Designing a nanobody against a YbaB/EbfC family protein

How can a few antibody loops hold a surface where oily side chains sit among acids and bases? That is the problem on this YbaB/EbfC family nucleoid-associated protein from Candidatus Legionella polyplacis. The site combines helices with a strand edge, so a binder must cover hydrophobic patches without stranding charged groups or backbone atoms that would otherwise bond with water.

Target sequence: MNINQSFSKLLEEARKIQEKMQETQQQLSDIVVEGKSGGDLVVIKMDGNHEVRNGWVKIDSTLIDNINMLEDLIAAAINDAKRKIEKISKEKMNKLSTGFEIPIDLMKNS

Starting nanobody: QVQLVESGGGLVQAEGSLRLSCLVSGDIDVDGSRGWYRQAPGKQREFVARISALGNTKYADSVRGRFTISKDNSKKTLYLQMGSLQPEDTAVYYCRLILVDDYWGQGTQVTVSS

Every structure and binding effect described here is inferred by computation, and none is measured. Residues are numbered sequentially along each chain, without an antibody numbering scheme. Each trial makes one swap in the reference, the best design so far, which is initially the starting nanobody.

Trial 1. What happens when the binder's CDR3 changes from D to N at position 101?

Result: The swap is predicted to be tolerated, and the reference stays. D101 forms a salt bridge with target K95. Asparagine has a similar shape but no charge, which suggests that the bridge is dispensable, although the variant's model is too uncertain to show what replaces it.

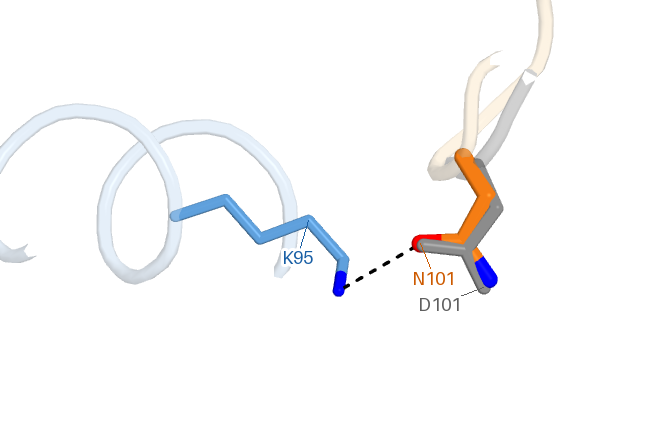
D to N at binder position 101 beside target K95, with the old side chain gray, the new one orange and target residues blue. Each close-up shows one of several predicted models, with close polar atoms joined by dashes; the text counts only contacts that most of the models share.

Trial 2. What does D to G at position 29, in CDR1, do?

Result: The modelled interface holds level, so the swap is not kept. Binder D29 has a backbone hydrogen bond with target E34 and a salt bridge with target K84. Glycine keeps the bond and loses the bridge, implying that this charge pair adds little.

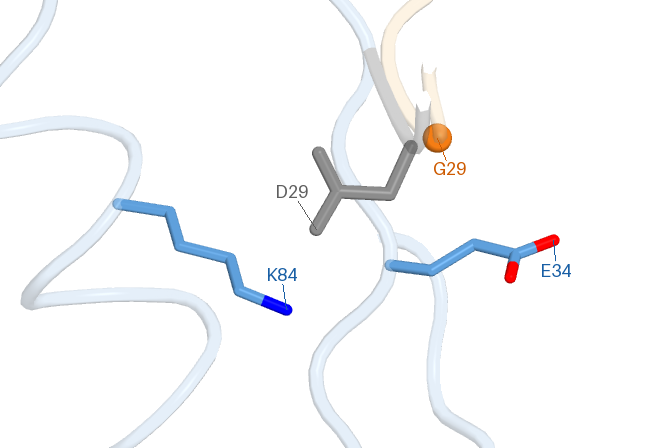
D to G at binder position 29, with target E34 and K84.

Trial 3. How does the design fare with D to G at position 31, also in CDR1?

Result: The modelled interface deteriorates, and D31 stays. Its backbone hydrogen-bonds to the backbone of target V32, on the strand. Glycine could in principle do the same, but the variant cannot be placed reliably, leaving the cause open.

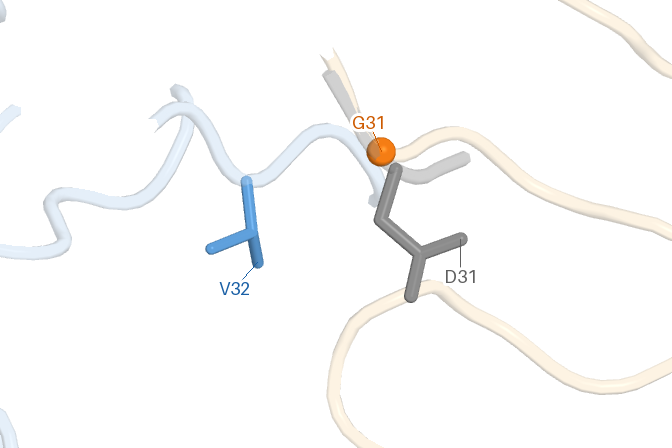
D to G at binder position 31, with target V32.

Trial 4. What follows from V to W at position 100, in CDR3?

Result: The modelled interaction is about as strong as before, and the reference is unchanged. Binder V100 rests against target I88, E91 and K95 along a helix. Tryptophan offers much more hydrophobic surface, but where its ring would lie is unresolved.

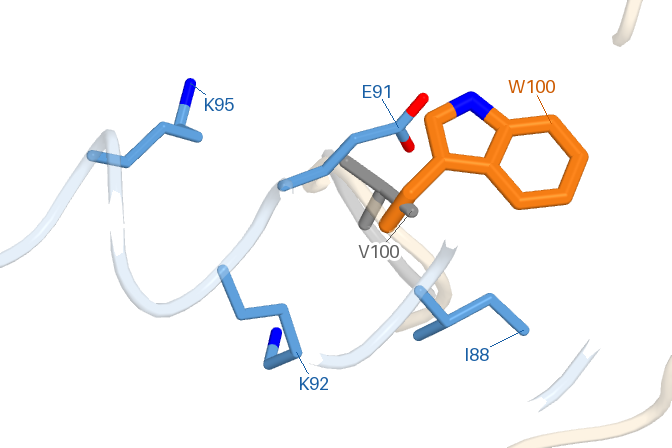
V to W at binder position 100, with target I88, E91, K92 and K95.

Trial 5. And L to W at position 99, next door?

Result: This swap is predicted to be tolerated, without earning a place. Binder L99 hydrogen-bonds to target K92 through its backbone, which need not depend on the side chain. No dependable structure shows whether that bond survives.

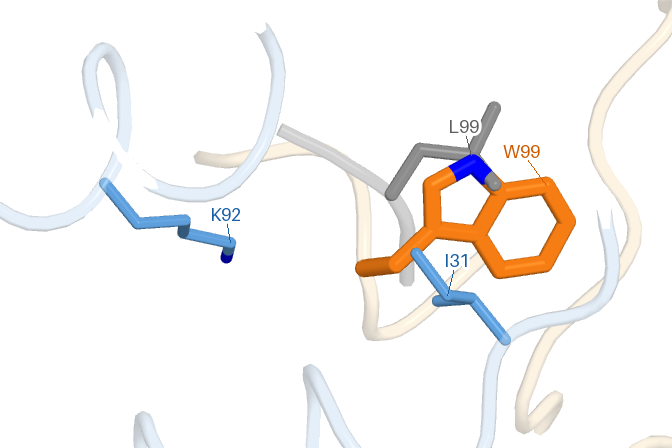
L to W at binder position 99, with target I31 and K92.

Trial 6. What comes of D to W at position 29?

Result: The modelled interface is essentially unchanged in quality, so D29 remains. Tryptophan cannot form the salt bridge with target K84, and its own contacts are uncertain. With glycine and tryptophan both accepted, the side chain here seems to matter little.

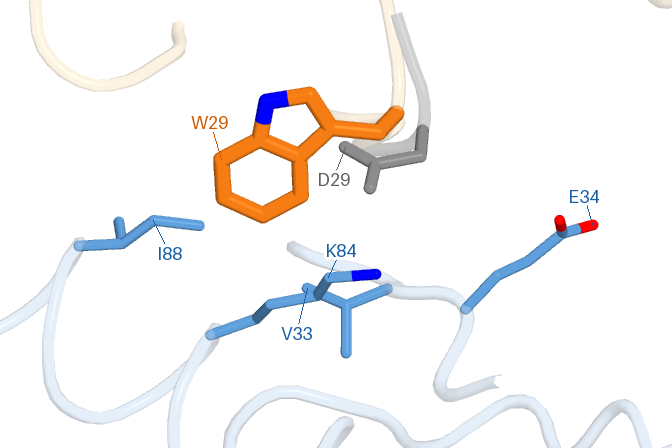
D to W at binder position 29, with target V33, E34, K84 and I88.

Trial 7. How does I to L at position 98, in CDR3, turn out?

Result: The modelled interaction gets weaker, and the swap is dropped. Binder I98 lies against target Q27. Leucine is the same size but branches farther from the backbone, so shape may matter, though the variant's model is too unsure to confirm this.

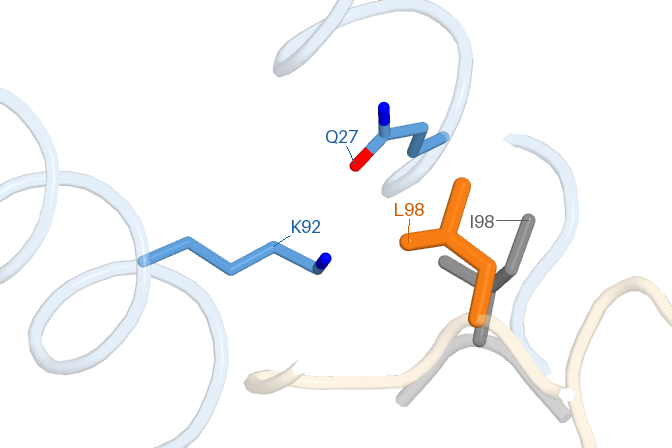
I to L at binder position 98, with target Q27 and K92.

Trial 8. What is the effect of L to Q at position 54, in CDR2?

Result: The modelled interface improves, and this design becomes the reference. Leucine touches target R53 and W56. Glutamine keeps those contacts, reaches target D30 and V32, and hydrogen-bonds to the backbone of target S29. Binder A53 also gains a backbone bond with target D30, while binder V30 loses touch with target I31. An amide probably suits this polar patch because it can both pack and form hydrogen bonds.

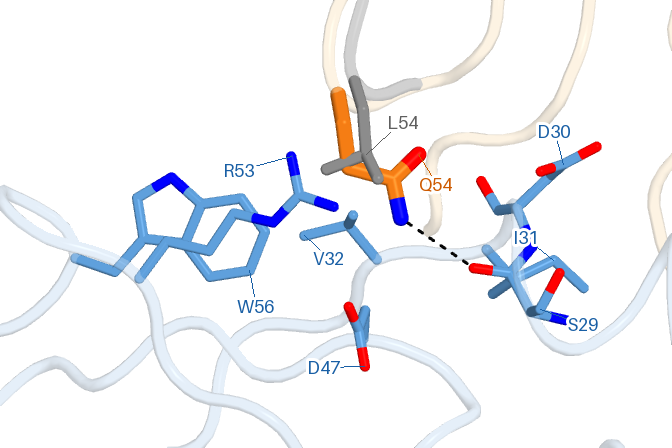
L to Q at binder position 54, with target S29, D30, I31, V32, D47, R53 and W56.

Trial 9. With Q54 in place, what does D to N at position 31 do?

Result: The swap is predicted to be damaging and is discarded. Whether the backbone bond to target V32 persists is unclear, as the model is unreliable. Asparagine nearly matches aspartate in shape, hinting that the acidic group itself matters.

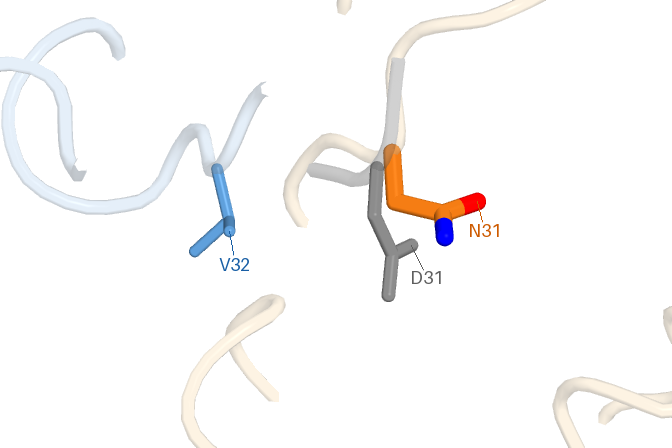
D to N at binder position 31, with target V32.

Trial 10. What about V to Y at position 100?

Result: The modelled interaction weakens, so valine stays. In this reference, binder V100 nestles against target I88, E91, K92 and K95. A ring may be hard to fit there, but no trustworthy placement is available to check.

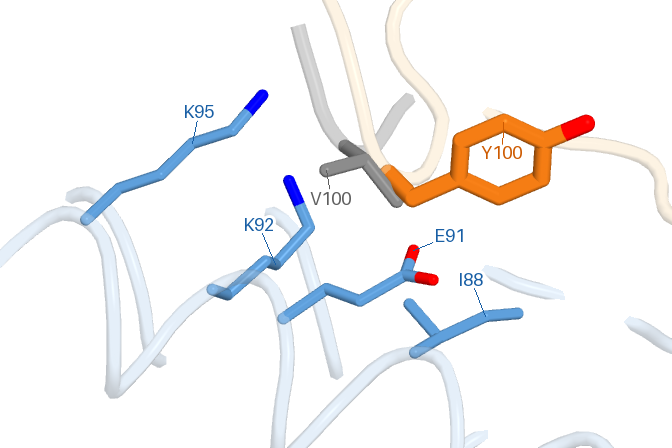
V to Y at binder position 100, with target I88, E91, K92 and K95.

Trial 11. How does the interface respond to D to Y at position 31?

Result: The modelled interface deteriorates, and the reference stands. Tyrosine preserves the backbone bond with target V32, leans on target V32 and E34, and hydrogen-bonds to E34. These added contacts do not explain the decline, and they show that touching more of the target is no guarantee of a better prediction.

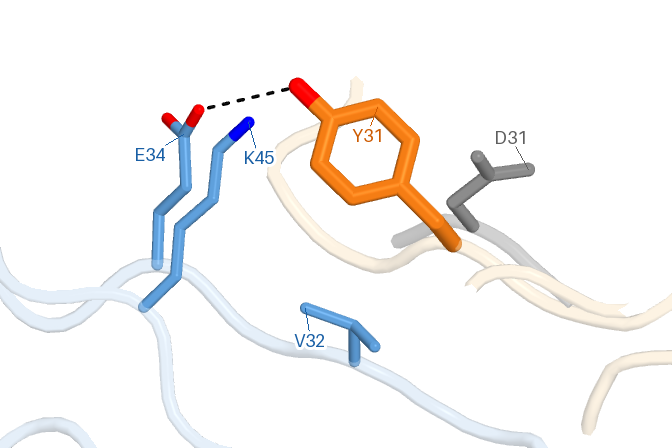
D to Y at binder position 31, with target V32, E34 and K45.

Trial 12. What happens with N to D at position 56, in CDR2?

Result: The predicted effect is neutral, and the swap is not carried forward. Binder N56 has no consistent contact with the target. Aspartate forms a salt bridge with target R53, and binder Q54 gains a hydrogen bond to target D47. The cost of taking charged groups out of water may offset these gains.

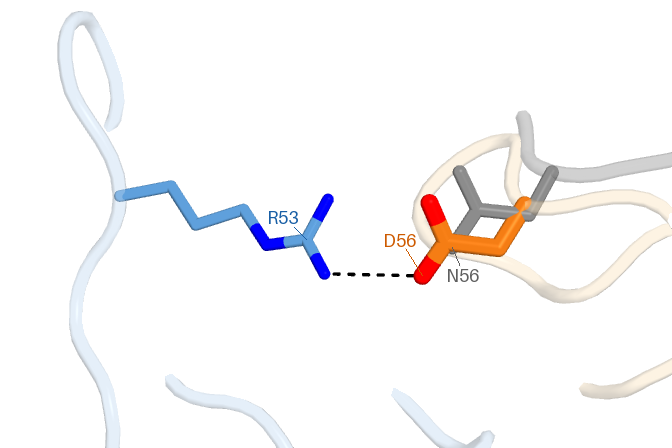
N to D at binder position 56, with target R53.

Trial 13. How does V to W at position 100 fare now that the reference contains Q54?

Result: This time the swap is predicted to be damaging, and it is rejected. Valine touches target I88, E91, K92 and K95, while tryptophan's placement is again uncertain. The same swap is neutral in the starting design, so tolerance for bulk here appears to depend on the rest of the interface.

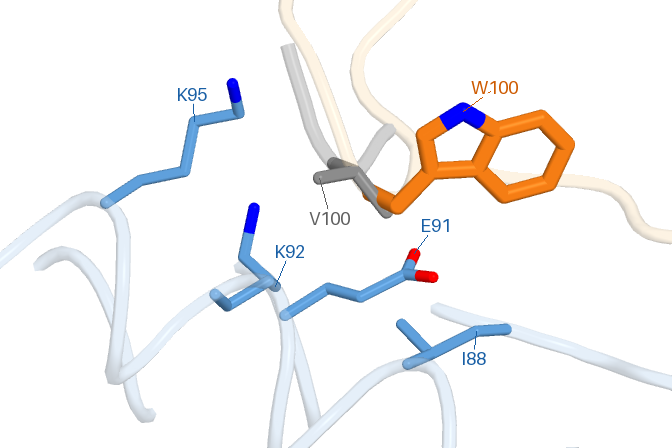
V to W at binder position 100, with target I88, E91, K92 and K95.

Trial 14. What does A to G at position 53, in CDR2, bring?

Result: The modelled interaction gets stronger, making this the new reference. Glycine keeps the backbone bond with target D30 and gives up alanine's contact with target V32. Binder Q54 now touches and hydrogen-bonds to target D47, while binder S33 loses its bond to target D30. Removing the methyl group may let the loop settle more comfortably. The D47 bond alone is unlikely to explain the gain, since it also appears in trial 12.

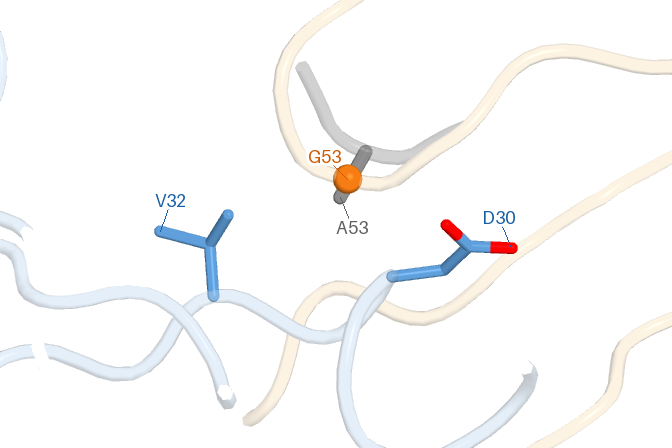
A to G at binder position 53, with target D30 and V32.

Trial 15. What is the outcome of D to S at position 101?

Result: The modelled interface neither improves nor deteriorates, and D101 is retained. A hydrogen bond from serine to target K95 replaces the salt bridge. Together with the asparagine trial, this suggests that a neutral polar side chain is enough.

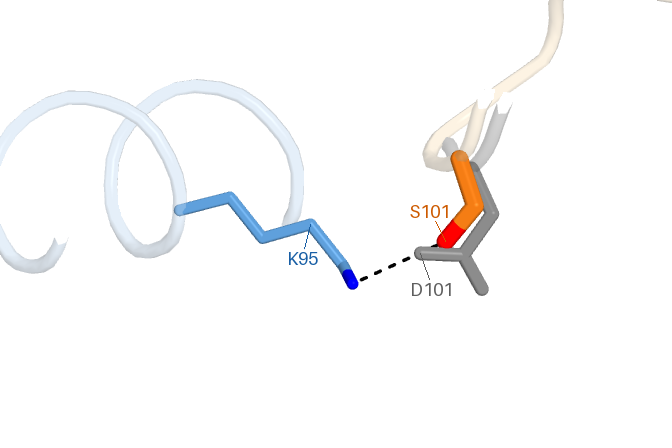
D to S at binder position 101, with target K95.

Trial 16. Where does D to F at position 31 lead?

Result: The modelled interaction gets weaker, so the swap is set aside. The backbone bond with target V32 survives, and binder D29 regains a salt bridge with target K84 that this reference lacks. The contacts do not account for the loss. Since G, N, Y and F all fall short, aspartate may contribute through its charge or by shaping CDR1.

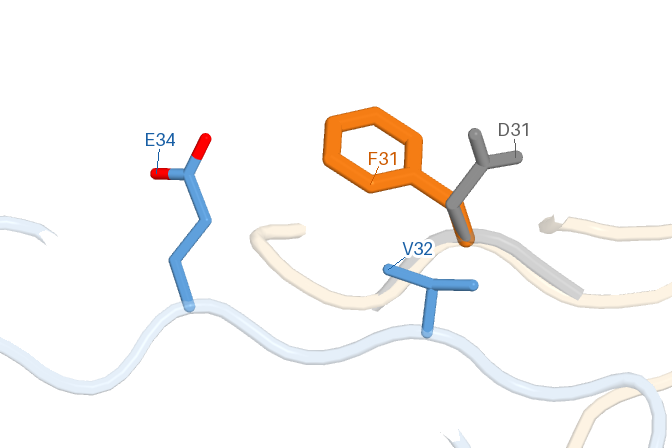
D to F at binder position 31, with target V32 and E34.

Trial 17. What results from V to R at position 30, in CDR1?

Result: The swap is predicted to be tolerated but is not adopted. In this reference, binder V30 sits against the hydrophobic target residues I31, V33 and I88. Arginine keeps only the I88 contact, perhaps through its long carbon chain. Why the lost contacts cost so little is unclear.

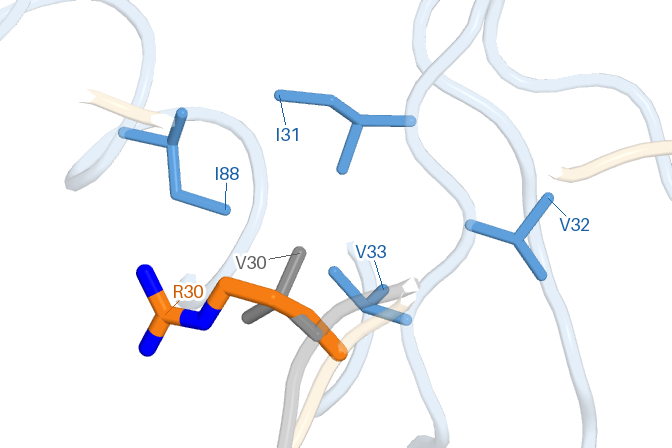
V to R at binder position 30, with target I31, V32, V33 and I88.

Trial 18. What happens with G to Y at position 32, in CDR1?

Result: The swap is predicted to be advantageous and enters the reference. Glycine only grazes target D30 and I31, whereas tyrosine lies against I31, plausibly covering exposed hydrophobic surface. Binder D31 now also rests on target V32, binder Q54 adds a backbone hydrogen bond to target R53, and binder L99 reaches target Q27. Binder V100 loses contact with target E91 and K92.

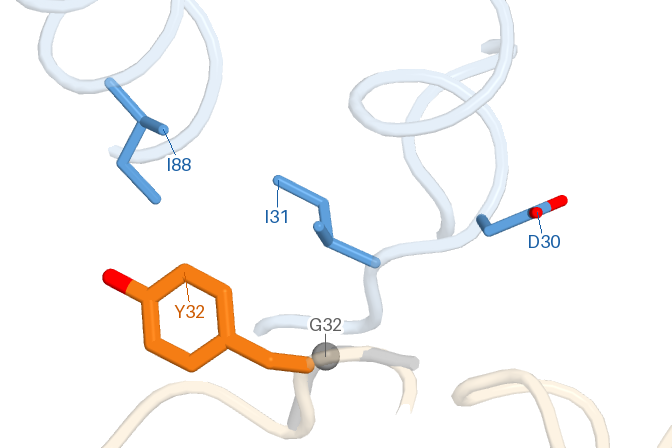
G to Y at binder position 32, with target D30, I31 and I88.

The best design overall carries L to Q at position 54, A to G at position 53 and G to Y at position 32. It is predicted to be far better than the start, with moderate confidence in its modelled interface.

Final nanobody: QVQLVESGGGLVQAEGSLRLSCLVSGDIDVDYSRGWYRQAPGKQREFVARISGQGNTKYADSVRGRFTISKDNSKKTLYLQMGSLQPEDTAVYYCRLILVDDYWGQGTQVTVSS

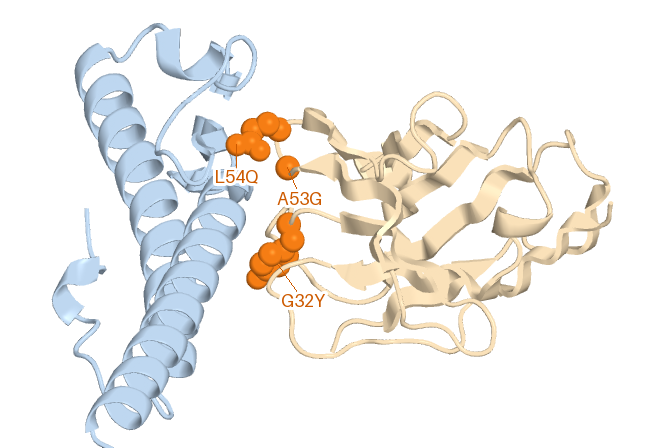
The final complex, with the target pale blue, the binder pale orange and side chains that differ from the start as orange spheres.

So what does this target want from a binder? The predictions favor a close fit along target S29 to V33, combining backbone hydrogen bonds with hydrophobic cover. In CDR1, they favor aspartate at position 31, whose backbone pairs with target V32, and tyrosine at position 32 against target I31. Binder V30 covers target I31, V33 and I88, though arginine is accepted there. In CDR2, they favor tiny glycine at position 53, bonded to the backbone of target D30, and the polar amide of Q54, which reaches target S29 and D47.

In CDR3, binder I98 meets target Q27, and binder L99 meets target Q27, L28 and K92. The models favor keeping isoleucine at position 98 and compact valine at position 100, although the latter has no steady contact in the final complex. They argue against replacing binder D31, using leucine at position 98, or putting large rings at position 100 once Q54 is present. Salt bridges from binder positions 29, 56 and 101 bring no clear predicted benefit, so the predictions favor attention to fit around the target's strand edge over adding charge pairs.